The target is a DUF4145 domain-containing protein from Microthrix, or possibly one domain of it, and the binder is a 64-residue minibinder. All structures and binding effects described here are computed rather than measured.

Target sequence: MAPPVVPEAIARDYNEGAFVLDRSPRASAALARRCLEQVLEGYLSATGSDLKKQIDSVKEKVPENVYRGLHGLRTIGNFSVHLNKDTNTGQIVDVEPEEAEWTLEVLDLLFDFLFVAPARAQERIDGVNSKLKASGKPLIE

Starting design: MYFRMYRLDRRLERLFRELREEKAAHRRGGGDSAAFRRVVRRLTEEIIEVAREFARALREAEAQ

Predicted structure:
């Protein structure tokens, strides 16, 4: 389940993706992928015509551990279209369970960075400010 | 029902395959970018709807 601080529209796709993961990796990957794209575009201003370019565009906007998780998505399954263009075989790679699972794990990192950590920091600031106000002192901004 | 879930998963497989084929054809020929984006959007919206239908079917099956 996504943390409560995550916006409902984002959390819905994550939660349903996690729910169906073991029964349909395809359904899970689709929902997790849409969740990821919404986060990248809506909260990191990602640019680019495909996921690979979008991931590249946010390299400087996320912590290194988050970016390494995103970068790993480029090497797994359907996110890398080049693997589907093996001209010697012409085979199209199907969706693998690892793709869905990895996407959900990267979303966990993004949720912590974008939503959980800021909310936790604000709670600490609010707590200090409550004590300052009770003592008649200036508040922290 | 598990048979409905199977059919939904098979439809997802076909939709993902169609999407990959459209992307590959676009890379080879370029073509009209606006037309390509419309096809990708339509396929992606359909994929999401089927995936949500799968999630609903699974939820109903587990509630029994």
């Amino acid at each position: 389940m996504a943390p409560p601080v995550v916006p409902e529209a984002i959390a819905r796709d994550y939660n349903e993706g996690a729910f169906v993961l073991d029964r349909s990796p395809r359904a899970s990957a689709a929902l997790a992928r849409r969740c990821l794209e919404q986060v990248l575009e809506g909260y990191l201003s990602a640019t680019g015509s495909d996921l690979k370019k979008q991931i590249d565009s946010v390299k400087e906007k996320v912590p290194e551990n988050v970016y390494r998780g995103l970068h790993g998505l480029r090497t797994i399954g359907n996110f890398s279209v080049h693997l589907n263009k093996d001209t010697n075989t012409g085979q199209i790679v199907d969706v693998e369970p690892e793709e869905a699972e990895w996407t959900l794990e990267v979303l966990d990192l993004l949720f912590d960075f974008l939503f959980v950590a800021p909310a936790r920091a604000q709670e600490r600031i609010d707590g200090v400010n409550s004590k300052l106000k009770a003592s008649g002192k200036p508040l922290i901004e | 029902m598990y048979f409905r879930m199977y059919r939904l998963d098979r439809r997802l497989e076909r939709l993902f395959r169609e999407l990959r084929e459209e992307k590959a054809a676009h890379r080879r020929g370029g073509g009209d970018s606006a037309a390509f984006r419309r096809v990708v959007r339509r396929l992606t919206e359909e994929i999401i709807e089927v995936a949500r239908e799968f999630a609903r079917a699974l939820r109903e099956a587990e509630a029994q």

The binder lays two helices against a mostly helical face of the target. On the first, Asp9, Leu12, Glu13 and Phe16 gather around target Arg26. On the second, Ile48, Ala51, Phe54, Ala55 and Leu58 run along a strip formed by target Glu16, Phe19, Val20, Arg23, Ala27, Ala30, Leu31 and Arg34. Each mutant is compared with the parent, meaning the best design so far, and mutations always refer to the binder.

What does Arg27Tyr/Ala51Arg do, given that Arg27 rests on target Val81 and Ala51 on target Ala27 and Leu31?

Computed binding goes down sharply, and the model cannot place the mutant on the target with confidence. A long, charged arginine probably fits poorly in the nonpolar space that held a methyl group, although the tyrosine may contribute.

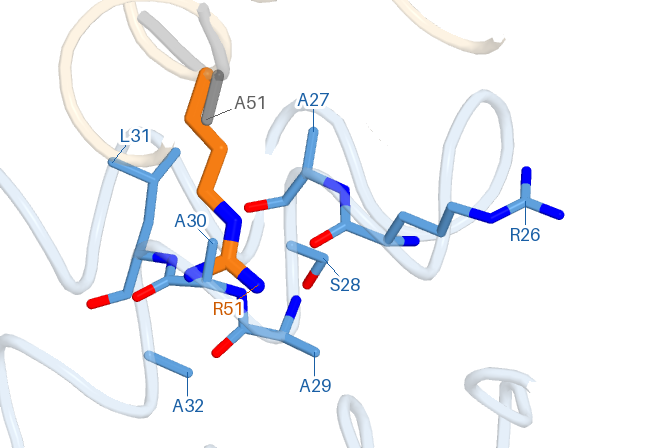
Ala51Arg laid onto the parent's pose near target Ala27 and Leu31, with the old side chain gray, the new one orange and target residues blue. Throughout, dashed lines are the polar contacts of just the one model drawn; the discussion ignores those that don't recur across predictions.

How does Asp9Arg/Ala51Lys/Arg52His fare? Besides Ala51, it replaces Asp9, which hydrogen-bonds to target Ser24 and pairs with Arg26, and Arg52, which forms salt bridges with target Asp13 and Glu16 but lies near the like charges of Arg12 and Arg34.

It ranks far lower, again without a reliable pose. Both mutants with a long cation at position 51 behave this way, suggesting a shortage of room. Arg9 would also face the positive charge of target Arg26, so the cause is not isolated.

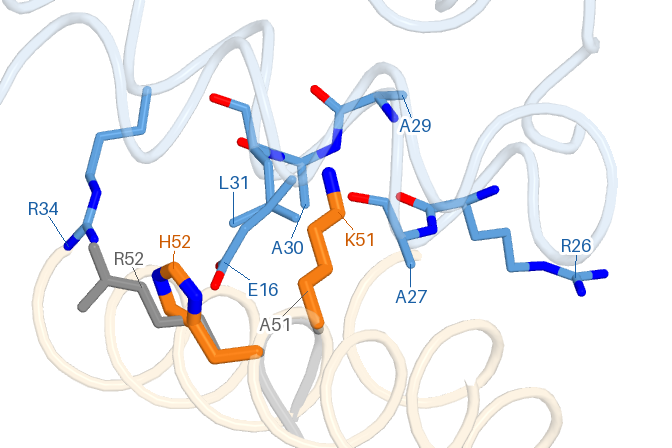
Arg52His and Ala51Lys laid onto the parent's pose, with target Glu16, Ala27, Leu31 and Arg34.

What comes of Met5Phe/Arg20Ala/Ile48Thr, where Met5 grazes target Arg23, Arg20 grazes target Val93, and Ile48 sits against target Ala30 and Arg34?

Predicted affinity is about the same. The pose shifts, Phe5 and Ala20 stay marginal, and Thr48 keeps only target Arg34. Binder Arg52 loses its bridge to target Glu16, while binder Arg10 moves clear of target Arg26, so small losses and gains may cancel.

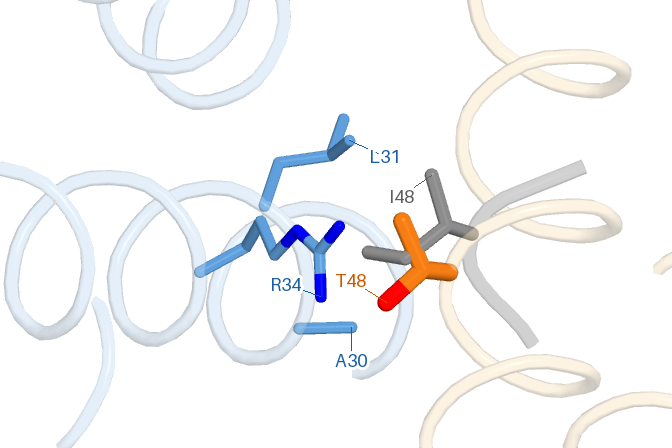
Ile48Thr beside target Ala30, Leu31 and Arg34.

Leu12 nestles against target Arg26 and Ala27, and Glu62 lies on target Phe19. What happens with Leu12Met/Glu62Lys?

The mutant underperforms in silico. Both new side chains keep the same partners, but the binder shifts and its Asp9 loses the hydrogen bond to target Ser24. Flexible methionine may seat the helix less well than branched leucine, though the contacts do not settle this.

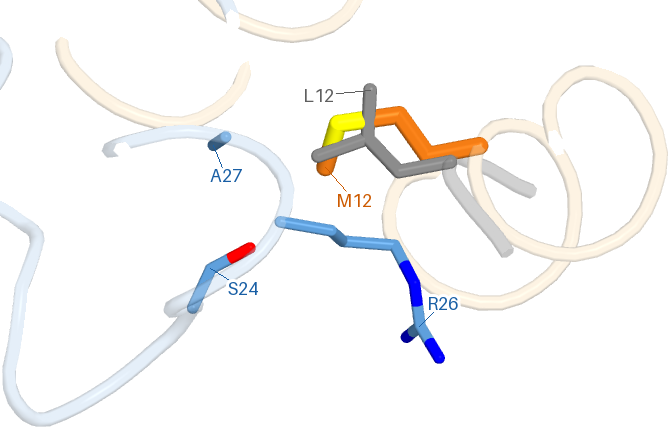
Leu12Met with target Ser24, Arg26 and Ala27.

What about Arg20Ala/Arg27Ala, which shortens the arginines that graze target Val93 and rest on target Val81?

Computed binding goes up, and this mutant becomes the parent. Neither alanine holds a steady contact, but the pose shifts and binder Arg10 no longer sits close to target Arg26. Shedding positive charge plausibly suits a face that carries Arg23, Arg26, Arg33 and Arg34.

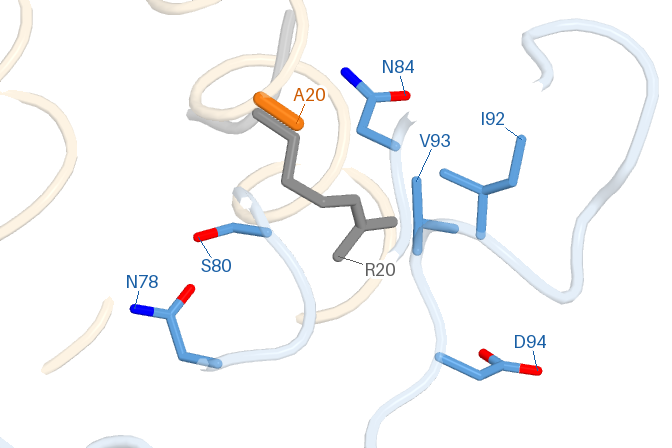
Arg20Ala near target Asn84, Ile92 and Val93.

Where does Asp9Thr/Ala55Ile land? Asp9 still engages target Ser24 and Arg26, and Ala55 sits against target Glu16.

By the model, it is far less likely to bind. Thr9 has no lasting partner. Ile55 reaches target Phe19 and Val20 as well as Glu16, but the pose moves, separating binder Ala51 from target Leu31, Leu58 from target Val20, and Glu62 from target Phe19. The bulkier residue seems to wedge the second helix away, so its extra contacts come at its neighbors' expense.

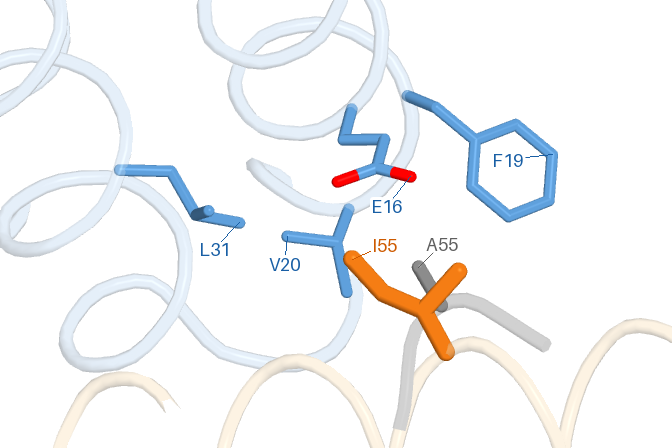
Ala55Ile with target Glu16, Phe19 and Val20.

Glu21 and Thr44 have no steady target contact, while Ile48 now touches target Ala30, Leu31 and Arg34. How does Glu21Asn/Thr44Asp/Ile48Phe compare?

It ranks higher, and all three mutations are carried forward. Asn21 brushes target Asn84, Asp44 brushes target Arg33, and Phe48 lies against target Leu31 and Arg34. An aromatic ring can cover both a leucine and the flat face of an arginine, and the added acid suits the basic surroundings. Either could explain the gain.

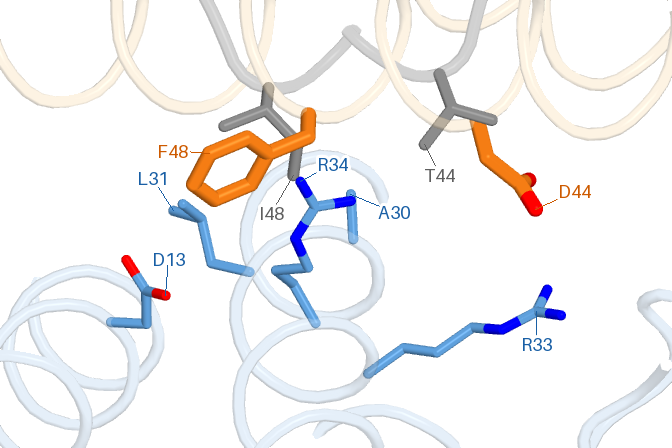
Ile48Phe and Thr44Asp among target Leu31, Arg33 and Arg34.

What is the effect of Asp9Ser/Glu13Gln, which neutralizes two acids beside target Arg26, one bridging to it and the other resting on it?

Computed binding holds steady. Gln13 stays on the arginine, whereas Ser9 gives up both the salt bridge and the hydrogen bond to target Ser24. Asp9 thus appears dispensable here, which points toward Ile55 as the main problem in Asp9Thr/Ala55Ile.

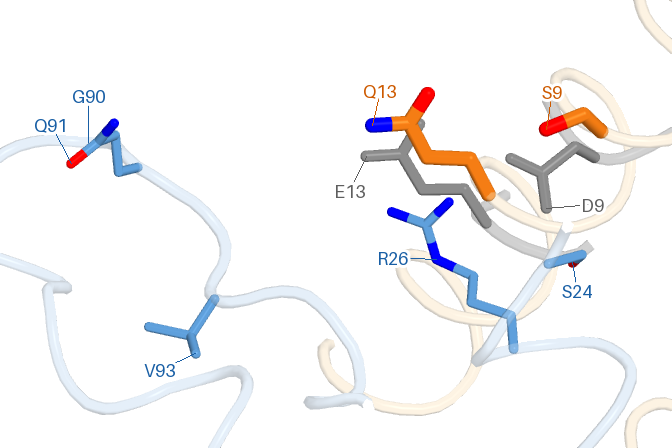
Glu13Gln and Asp9Ser near target Ser24 and Arg26.

And Tyr2Phe/Phe16Leu/Glu62Asp? Tyr2 skims target Arg23, Phe16 leans on target Arg26, and Glu62 lies on target Phe19.

The ranking is essentially unchanged. Phe2 makes no steady contact, Leu16 still meets target Arg26, and the shorter Asp62 only just reaches target Phe19. Position 16 apparently needs no aromatic ring, and the binder's ends seem forgiving.

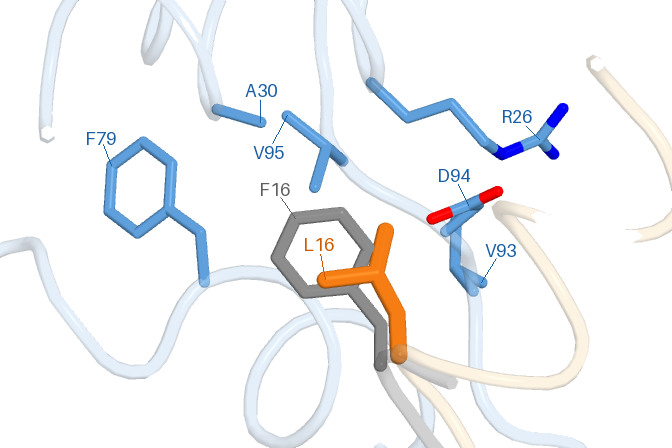
Phe16Leu with target Arg26, Ala30 and Val95.

What follows from Asp9Trp/Phe54Gln/Arg59Val? Along with Asp9, it replaces Phe54, which sits among target Val20, Arg23, Ser24 and Ala27, and Arg59, which bridges to target Glu16 and lies on Phe19.

Predicted affinity decreases steeply. Trp9 finds no stable partner, Val59 keeps only target Phe19, and Gln54 trades the ring's broad packing for a hydrogen bond to target Ser24. New salt bridges, from binder Arg56 to target Glu16 and binder Glu62 to target Arg23, do not compensate. Losing the ring is a likely cause, though it is one of three changes.

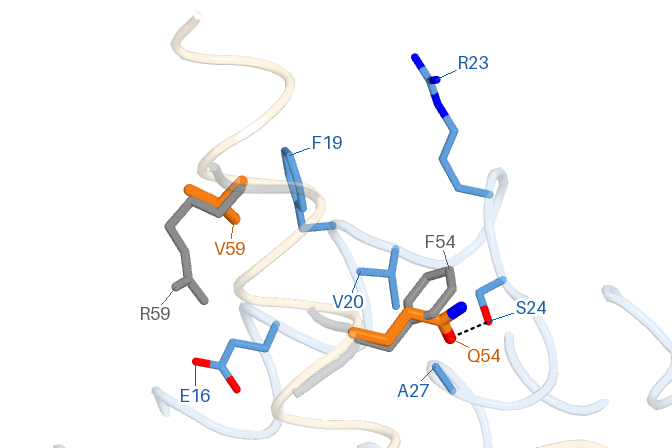
Phe54Gln and Arg59Val with target Glu16, Phe19, Val20, Arg23, Ser24 and Ala27.

Glu13 rests on target Arg26, and binder Ala27 has no steady contact. What does Glu13Tyr/Ala27Ile bring?

It performs much like the parent in silico. Tyr13 takes over the contact with the arginine, and Ile27 remains unengaged. Position 13 seems able to present quite different side chains to that residue.

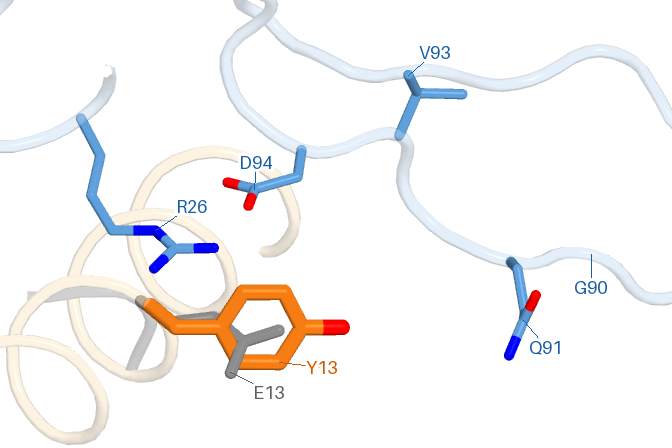
Glu13Tyr near target Arg26, Gln91 and Val93.

How does the model treat Phe48Val/Glu62Lys, which changes the ring on target Leu31 and Arg34 and the acid on target Phe19?

The mutant is about as likely to bind as the parent. Val48 retains target Arg34 but not Leu31, and Lys62 stays on target Phe19. A modest side chain can apparently serve at 48, so the ring may not account for the earlier gain. Tolerance of Lys62 also casts suspicion on Met12 in Leu12Met/Glu62Lys, although the parent differed.

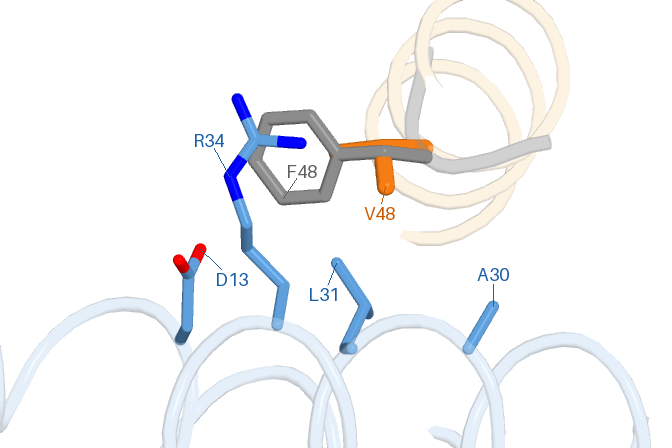
Phe48Val with target Ala30, Leu31 and Arg34.

Binder Lys23 touches target Val81 and lies near the like charge of target Arg33, while Phe54 fills its site between target Val20 and Ala27. What does Lys23Leu/Phe54Gln do?

Computed binding goes down a long way. Leu23 keeps target Val81 and removes the charge conflict, while Gln54 again offers only a hydrogen bond to target Ser24, and binder Asp9 loses its own bond to that serine. With Phe54Gln shared by two large drops, the ring's nonpolar packing looks central to the interface.

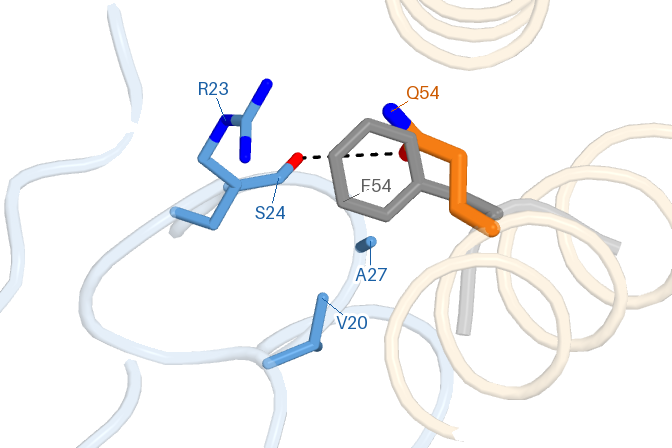
Phe54Gln with target Val20, Arg23, Ser24 and Ala27.

What of Asp44Thr/Phe48Gly, which removes the acid brushing target Arg33 and the ring covering target Leu31 and Arg34?

It ranks much lower. Thr44 has no steady contact and Gly48 hardly reaches either partner, although binder Arg52 picks up target Arg12 and Glu16. Unlike valine, glycine has no side chain to cover this patch, and it tends to weaken helices. The lost negative charge may add to the cost.

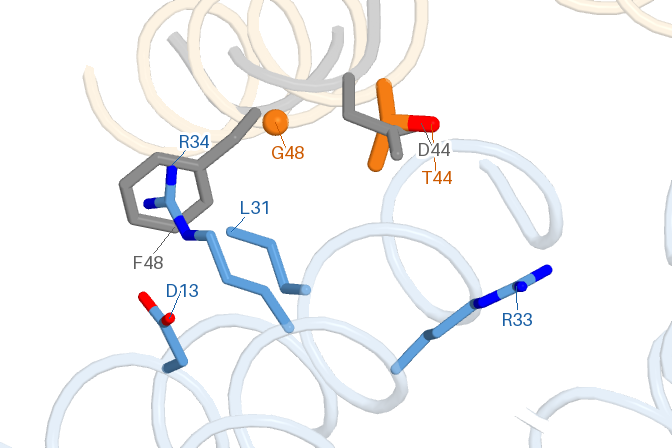
Phe48Gly and Asp44Thr near target Leu31, Arg33 and Arg34.

Glu13 lies on target Arg26, and Leu58 fits among target Phe19, Val20 and Arg23. How does Glu13Pro/Leu58His turn out?

The mutant underperforms badly in silico. Both new residues keep the same neighbors, though binder Arg59 slips off target Phe19, so contacts alone explain little. Proline, unlike the glutamine and tyrosine tolerated at 13, disrupts a helix's backbone hydrogen bonds, and histidine is a more polar match for a largely greasy site. Either or both could be responsible.

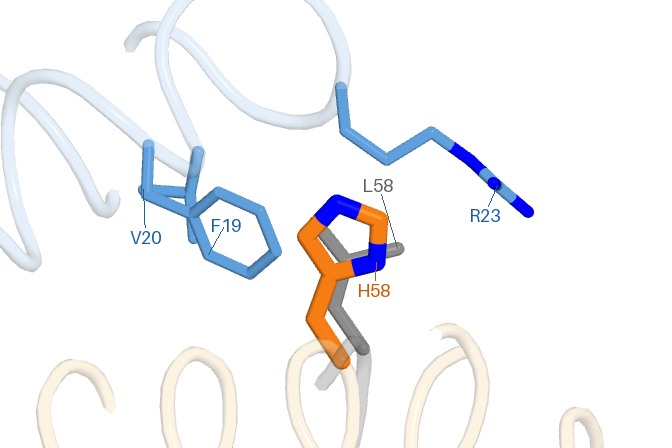
Leu58His with target Phe19, Val20 and Arg23.

What happens in Phe16Asp/Glu45Asp, where Phe16 leans on target Arg26 and Glu45 forms a salt bridge with target Arg34?

Predicted affinity increases, making this the new parent. Asp16 stays against target Arg26 and adds a salt bridge to it, while Asp45 preserves the bridge to target Arg34. Binder Lys23 also moves away from target Arg33 and Val81. The new charge pair is the likeliest reason, especially as leucine at 16 brought no gain, but the two mutations are not tested separately.

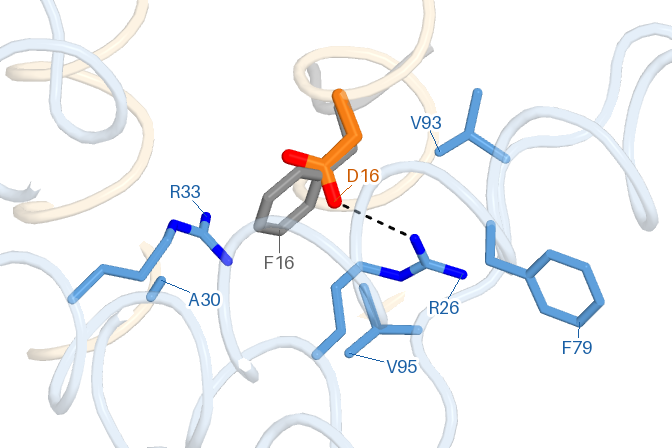
Phe16Asp near target Arg26, Ala30 and Arg33.

Asp16 bridges to target Arg26, and Phe48 now touches target Asp13, Leu31 and Arg34. What does Asp16Phe/Phe48Ile do by restoring both starting residues?

By the model, the mutant is less likely to bind, so the parent stays. Phe16 touches target Arg26 without the salt bridge, Ile48 meets only target Ala30 and Arg34, and binder Lys23 is back near target Arg33. Because valine was tolerated at 48, the lost aspartate is the more probable cause.

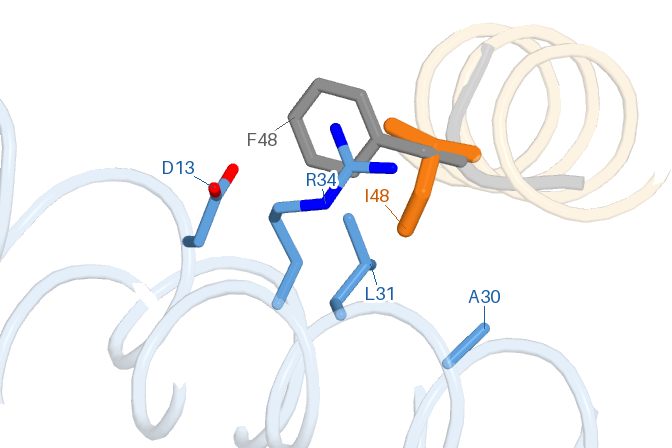
Phe48Ile with target Asp13, Ala30, Leu31 and Arg34.

The best design overall carries Phe16Asp/Arg20Ala/Glu21Asn/Arg27Ala/Thr44Asp/Glu45Asp/Ile48Phe. It ranks far higher than the starting design, and its interface is predicted with confidence.

Final design: MYFRMYRLDRRLERLDRELANEKAAHARGGGDSAAFRRVVRRLDDEIFEVAREFARALREAEAQ

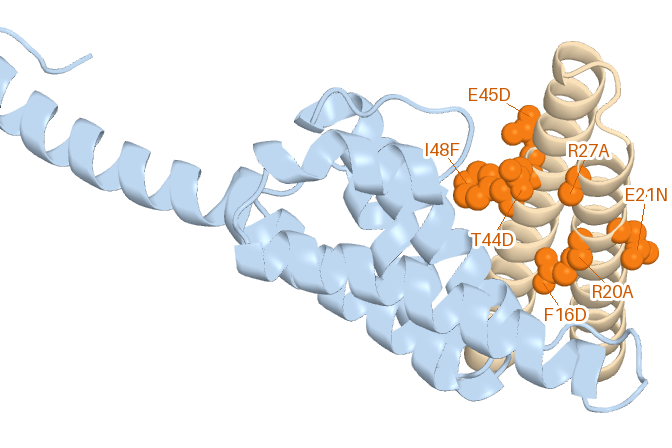
The final complex, with the target pale blue, the binder pale orange and the side chains that differ from the start as orange spheres.

So what does this target want from a binder?

The predictions favor a close-fitting nonpolar strip on the second helix: a phenylalanine at 54 for target Val20, Arg23, Ser24 and Ala27, a leucine at 58 for target Phe19 and Val20, and small alanines at 51 and 55. Position 48 should cover target Arg34, with phenylalanine also reaching Leu31 and valine appearing adequate. On the first helix, Leu12 is the favored partner for target Arg26 and Ala27.

Around that strip, the predictions favor acids facing the target's arginines, with Asp16 at Arg26 and Asp44 and Asp45 near Arg33 and Arg34, and alanines in place of the binder's arginines at 20 and 27. Positions 9, 13 and 62 accept some variety. They disfavor bulk at 51 or 55, polar replacements at 54 or 58, glycine at 48 and proline at 13, bearing in mind that each was tried alongside other mutations.